# Mutating a nanobody against CcmA

The target was the heme ABC exporter ATP-binding protein CcmA from Alphaproteobacteria.

Target sequence: MLLSVDNLSVSRGGISLFEGLNFTVSTGEFVLINGGNGVGKTSLLRSIAGLQPIDKGKIAINADNFIFAGDANGIKTSLTVLENLRFWSAIFGGKNLHEALEKFQLRRLKNRFSGKLSAGQKRRLSLARLLLTDRPIWLLDEPTVSLDKRSMQQFSKILKNHLEAGGAAVVATHIDLGLTLSSLSINLEDYQMENGNINASAKAFL

Starting nanobody, numbered sequentially rather than by an antibody scheme: QVQLVESGGGLVQPGRSLRLSCAASGYSEGFNLMAWYRQAPGKQRELVASIYSNGNTKYADSVKGRFTISRDNGKNTVYLQMNSLKPEDTAVYYCNVGGGFYWGQGTQVTVSS

Predicted complex (target, then binder):
Amino acid sequence: MLLSVDNLSVSRGGISLFEGLNFTVSTGEFVLINGGNGVGKTSLLRSIAGLQPIDKGKIAINADNFIFAGDANGIKTSLTVLENLRFWSAIFGGKNLHEALEKFQLRRLKNRFSGKLSAGQKRRLSLARLLLTDRPIWLLDEPTVSLDKRSMQQFSKILKNHLEAGGAAVVATHIDLGLTLSSLSINLEDYQMENGNINASAKAFL
Amino acid sequence: QVQLVESGGGLVQPGRSLRLSCAASGYSEGFNLMAWYRQAPGKQRELVASIYSNGNTKYADSVKGRFTISRDNGKNTVYLQMNSLKPEDTAVYYCNVGGGFYWGQGTQVTVSS
Repeated sequence: MLLSVDNLSVSRGGISLFEGLNFTVSTGEFVLINGGNGVGKTSLLRSIAGLQPIDKGKIAINADNFIFAGDANGIKTSLTVLENLRFWSAIFGGKNLHEALEKFQLRRLKNRFSGKLSAGQKRRLSLARLLLTDRPIWLLDEPTVSLDKRSMQQFSKILKNHLEAGGAAVVATHIDLGLTLSSLSINLEDYQMENGNINASAKAFL
Repeated sequence: QVQLVESGGGLVQPGRSLRLSCAASGYSEGFNLMAWYRQAPGKQRELVASIYSNGNTKYADSVKGRFTISRDNGKNTVYLQMNSLKPEDTAVYYCNVGGGFYWGQGTQVTVSS
């Protein structure tokens, strides 16, 4: 078992997002987190990654077993594409950059400063770090935002290969990834605070 | 923007102690999981110790019984007490949150006669 989430409750800015969430992730497993904007998908992933506190419950994950990706944070805009990849490669043991450049179509961009990239190119660069690590758990926040169809298909193949190799993933998205893999799907709206009070009773009549 | 600043490194003789600190700023609610990594020349960066906001800890086997990780949640600060230092502990020590998402600049620890 790579990840355990037990009776988790999370808030943001003093406002409850969800309560009582339970799930586990083992090798080869893919968990899809869905729900509307503001339901807490990003907060869930940040809590698992240790980037924000939790209100109740327990998260069990080894600090060395995951990589968190999904937004442009962590891209050094004053460095080139290649310089960013070399920085991440050095952290993860000097893995060969050629696969990351090729699979994410960054070869022709390798000498471009990352601050000059389009949103889709920045997204591809952010995701390319996944190929520079052997960490088994991918925590992915909206990984296909700003990707075109070709890039989305390539990402889906990379994710499938990761799972087949015994890796795992937790992916927050509100759109269909086009994956056919069997996985657990969690809608965070099912875990919102109001289920246990008068507002939850009023919600049931709607 | 999250910033992590390590301090407390230095040159010490074998058997001595150092205490590292890492202060995190730019995030108001604190971090649930903070960690120390180290990287010796020519080697991969390795996890040394991690600590949850509830106080639960984990250690690499090579440092168990010699190193103690602790934190001050009110100051968003993590500490590494390093006792009985050995030459093989020589490395740059890095503070980390988010499984490699944010890294500090590192502080050098050198254990030598």

All structures and binding outcomes here were computed, not measured.

## K58F and G98W

Binder K58, in CDR2, had no steady target contact, while G98, in CDR3, grazed target A49, L51, F66 and F68. Carrying K58F and G98W, the binder formed a far weaker predicted interaction than the starting design. No reliable pose emerged. Tryptophan may have crowded the interface, but the two mutations were not separated.

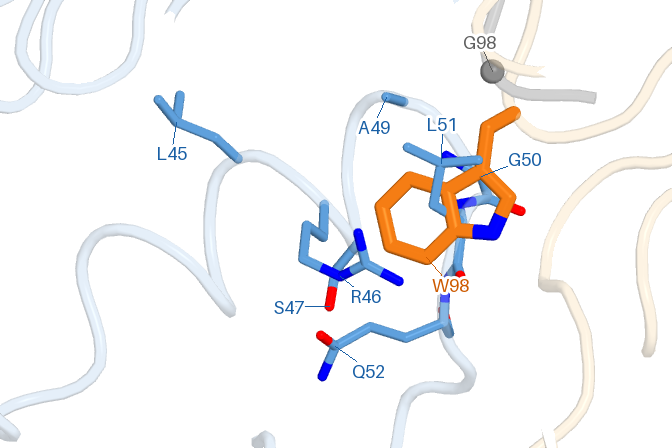
G98W overlaid on the earlier pose near target A49 and L51, with the old side chain gray, the new orange and the target blue. In every panel, a dashed line is a polar contact in that particular model; the discussion ignores those that don't recur across predictions.

## Y52M and F101W

Binder Y52, in CDR2, hydrogen-bonded to the backbone of target I61, and F101, in CDR3, rested against target F68. Together, Y52M and F101W badly hurt predicted binding. The mutant could not be placed with confidence, and either mutation could have been responsible.

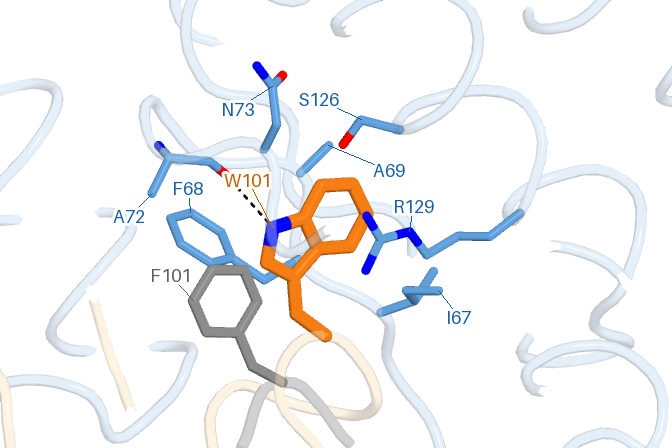
F101W near target F68, N73 and R129.

## N54G

Binder N54, in CDR2, made no lasting target contact. The predicted effect of N54G was roughly neutral, and it was not kept. Glycine made no steady contact either, suggesting that this position lay outside the interface.

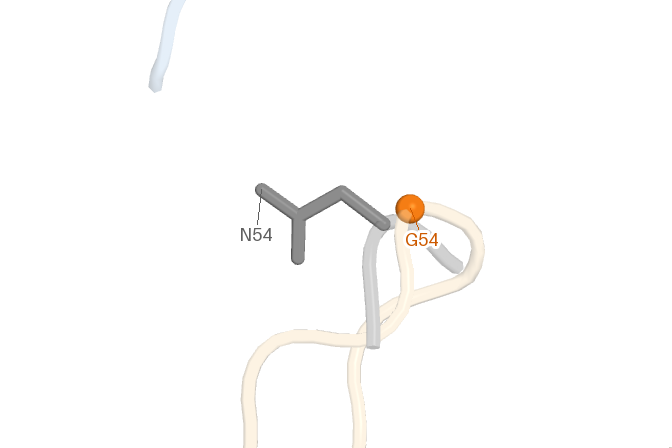
N54G, with no target residue close enough to draw.

## Y52V

Binder Y52 donated or accepted a hydrogen bond at the target I61 backbone. With Y52V, the modelled interaction about matched that of the current lead, still the starting design. The bond disappeared, while binder L33 gained packing against target F66. The bond was apparently dispensable, or the new packing offset its loss.

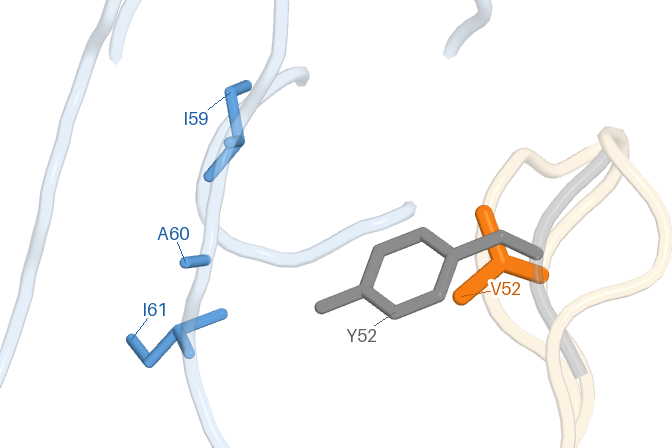
Y52V beside target I59, A60 and I61.

## G98S

Binder G98 lay lightly against target A49, L51, F66 and F68. G98S alone severely hurt predicted binding. No dependable pose remained, suggesting that even serine was too large here, or that the loop needed backbone angles favored by glycine.

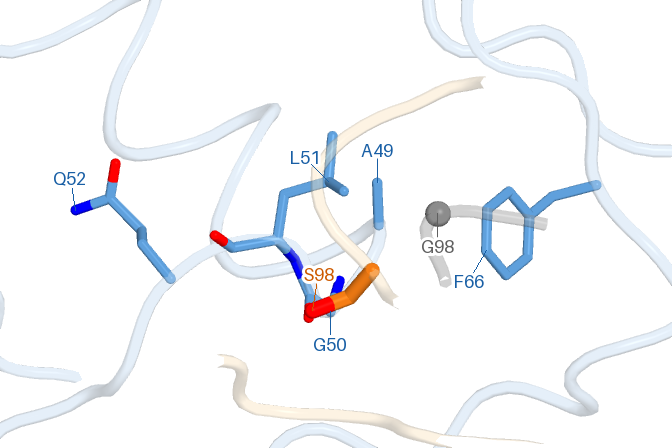
G98S overlaid on the earlier pose near target A49, L51 and F66.

## Y102G

Binder Y102, in CDR3, packed against target L51. The computed effect of Y102G was strongly unfavorable. The mutant had no convincing placement. Removing the ring probably uncovered part of the hydrophobic leucine and may also have loosened CDR3.

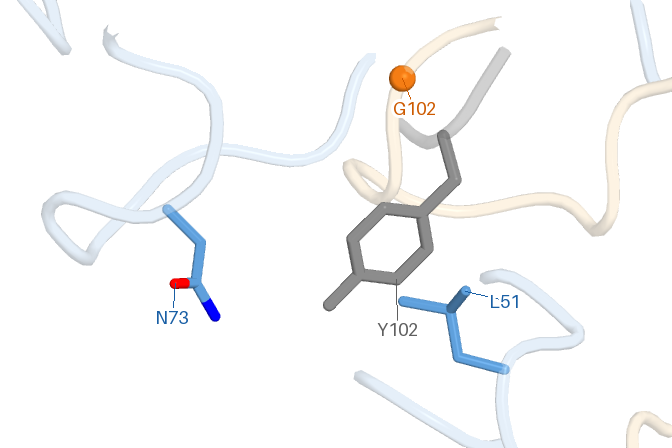
Y102G overlaid on the earlier pose near target L51 and N73.

## G98I

G98I put a branched hydrophobic side chain where the binder's glycine skimmed target A49, L51, F66 and F68. This mutant was predicted to bind far more weakly than the current lead. Its pose was unresolved. Since polar serine had also failed, space or backbone geometry seemed a likelier constraint than polarity.

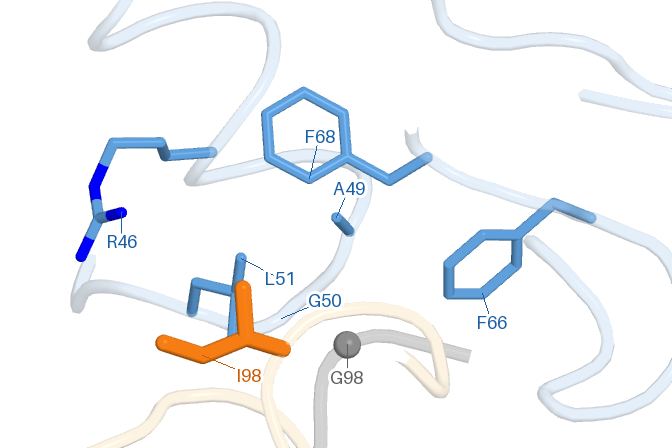
G98I overlaid on the earlier pose near target L51, F66 and F68.

## N32Y

Binder N32, in CDR1, packed against target G50 and shared a backbone-to-backbone hydrogen bond with it. N32Y greatly helped predicted binding, and this mutant became the current lead.

Tyrosine kept both contacts, added packing against target I54 and I59, and hydrogen-bonded to the I59 backbone. Elsewhere, binder F101 gained packing with target R129, and binder W103 with target F87. Tyrosine probably suited the site because its ring could cover the isoleucines while its hydroxyl reached a polar backbone group.

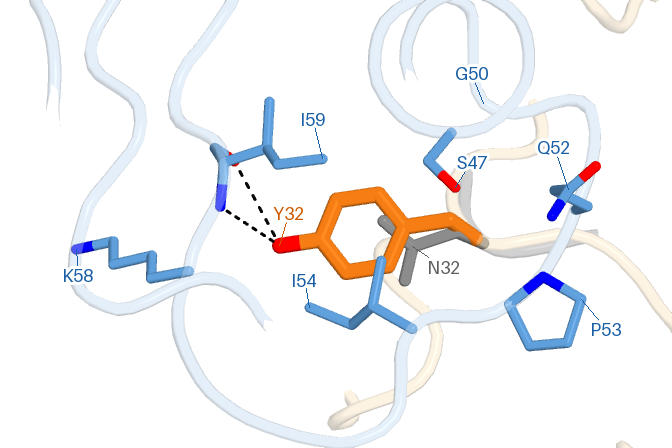
N32Y near target G50, I54 and I59.

## F31W

Binder F31, in CDR1, leaned on target L51. The predicted effect of F31W was highly unfavorable. No trustworthy pose was found, perhaps because the larger indole could not fit among the binder residues surrounding that leucine.

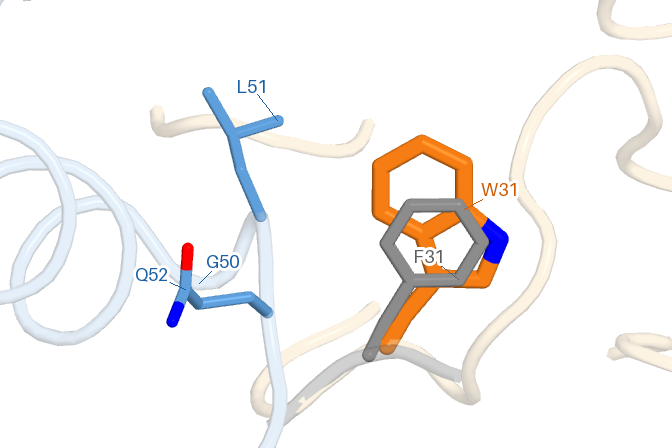
F31W beside target G50, L51 and Q52.

## F101E

In the current lead, binder F101 touched target L51, F68, N73, G74 and R129. Carrying F101E, the binder formed a much weaker modelled interaction. Its placement became uncertain. Glutamate can pair with arginine, but any such attraction apparently could not replace the ring's broad packing.

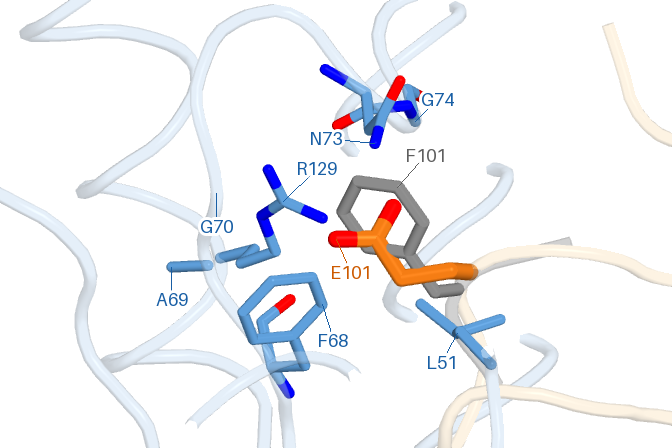
F101E near target L51, F68 and R129.

## N54D and K58N

Binder N54 still lacked a steady contact, while K58 now hydrogen-bonded to target N62. Together, N54D and K58N helped predicted binding, and both joined N32Y in the current lead.

Neither new residue touched the target consistently, but binder framework residue Y37 gained a hydrogen bond to target D64. A more negative CDR2 or a small shift in pose might have contributed, though neither mutation could be credited alone.

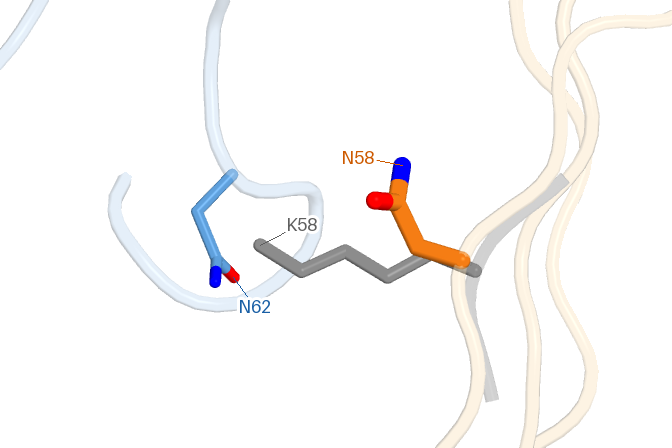
K58N near target N62.

## G98K and F101K

Binder G98 now shared a backbone hydrogen bond with target A49, and binder F101 contacted target F68, N73, G74 and R129. The computed effect of G98K with F101K was very unfavorable. No clear pose survived. Crowding at binder position 98, loss of the ring and positive charge near target R129 were all plausible causes.

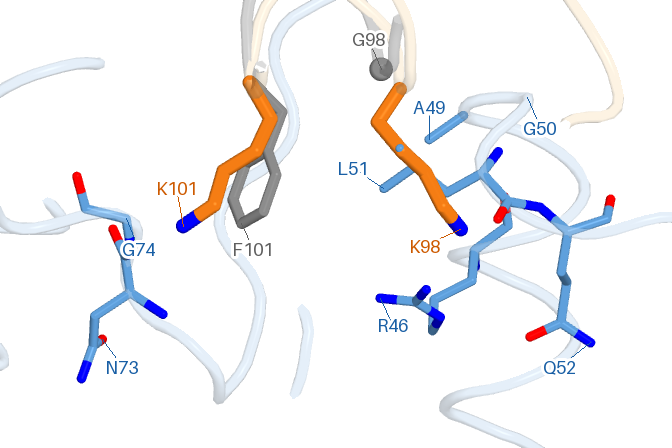
G98K and F101K overlaid on the earlier pose near target A49, L51 and N73.

## S50N

Binder S50, in CDR2, only brushed target A63. With S50N, the predicted interaction was far weaker than the current lead's. Asparagine also brushed that alanine, but binder Y37 lost its hydrogen bond to the alanine's backbone, and binder L47 lost its packing there. The larger side chain may have pushed this target loop away from the framework.

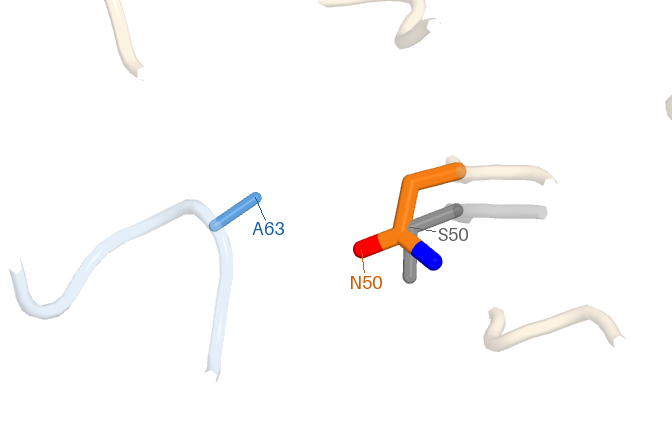
S50N beside target A63.

## Y52N

Binder Y52 still hydrogen-bonded to the target I61 backbone. Y52N improved predicted binding and was carried into the current lead. Asparagine gave up that bond and only grazed target I59, so the contacts did not explain the gain. As with valine, the result suggested that the tyrosine was unnecessary.

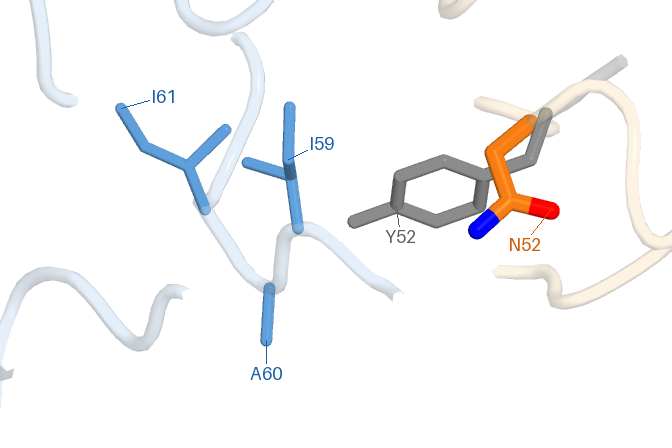
Y52N near target I59, A60 and I61.

## Y32D and N58S

Binder Y32 engaged target G50, I54 and I59, whereas binder N58 scarcely reached target N62. The predicted effect of Y32D with N58S was strongly unfavorable. The mutant lacked a credible pose. Losing tyrosine's packing seemed the likelier cause, although neither mutation was tested alone.

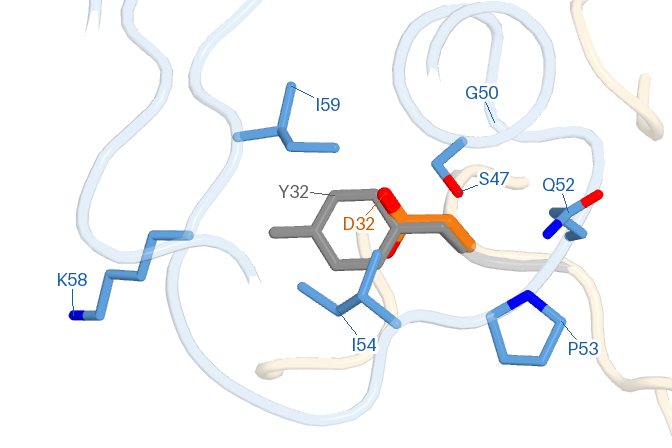
Y32D overlaid on the earlier pose near target G50, I54 and I59.

## F31S and F101S

Binder F31 covered target L51, and binder F101 met target F68, N73 and R129. Carrying F31S and F101S, the binder was expected to bind far more weakly than the current lead.

Binder S31 merely grazed target P53, as binder S101 did target F68. Binder Y32 lost its bond to target G50 and its packing with I59, picking up target Q52 and P53. Binder E29 lost target P53, while binder L33 gained target F66. Removing both rings apparently let CDR1 slip.

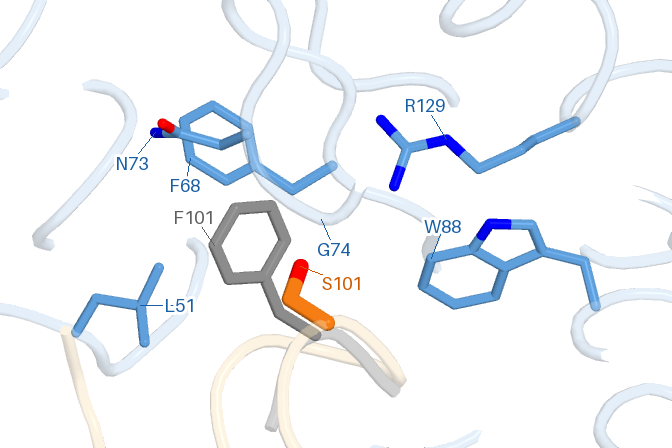
F101S near target F68, N73 and R129.

## Y32F

Y32F removed only the hydroxyl from binder Y32, which packed against target G50, I54 and I59 and bonded to the G50 and I59 backbones. The mutation sharply hurt predicted binding. Phenylalanine retained the target G50 and I54 contacts but lost both interactions with I59, suggesting that the hydroxyl anchored the ring against that strand.

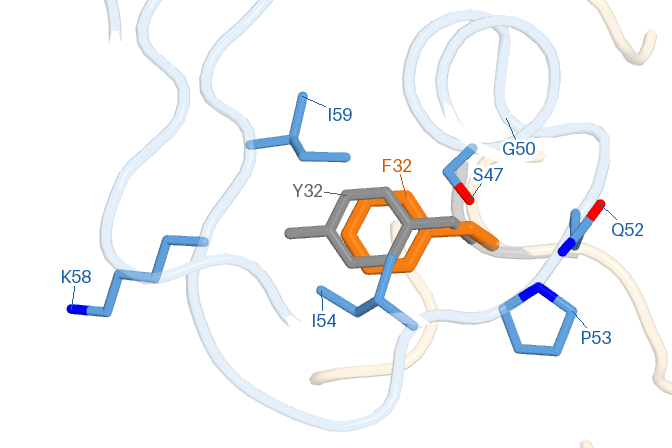
Y32F near target G50, I54 and I59.

## The final design and what the target favored

The best design carried N32Y, Y52N, N54D and K58N. It had a confidently modelled interface and was predicted to bind far better than the start.

Final sequence: QVQLVESGGGLVQPGRSLRLSCAASGYSEGFYLMAWYRQAPGKQRELVASINSDGNTNYADSVKGRFTISRDNGKNTVYLQMNSLKPEDTAVYYCNVGGGFYWGQGTQVTVSS

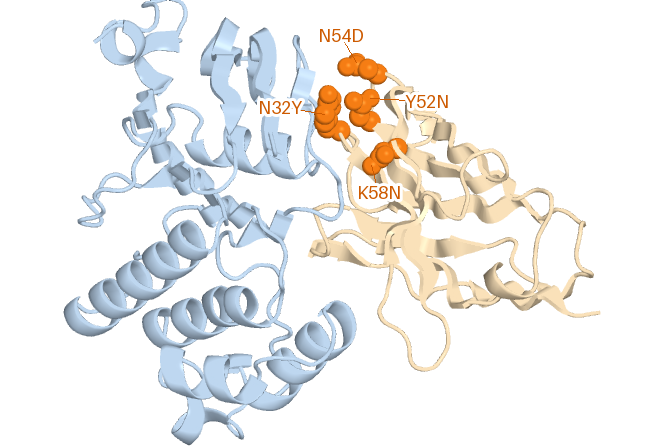
The final complex, with the target pale blue, the binder pale orange and the mutated side chains as orange spheres.

The predictions favored a binder that gripped the target's G50–L51 loop, using backbone hydrogen bonds from binder Y32 and L33 and hydrophobic packing from F31, V97 and Y102. Binder position 32 did best with tyrosine, offering both ring and hydroxyl, and position 101 with phenylalanine against target F68, N73 and R129. The framework also contributed: binder Y37 and L47 held target A63 and D64, and binder W103 met target I91, although these binder positions were never mutated.

In the binder's CDR2, the predictions preferred a small serine at 50, asparagine at 52, and D54 paired with N58, despite little direct contact. They disfavored replacing binder G98, enlarging F31 or S50, removing the rings at 101 or 102, and dropping the hydroxyl at 32.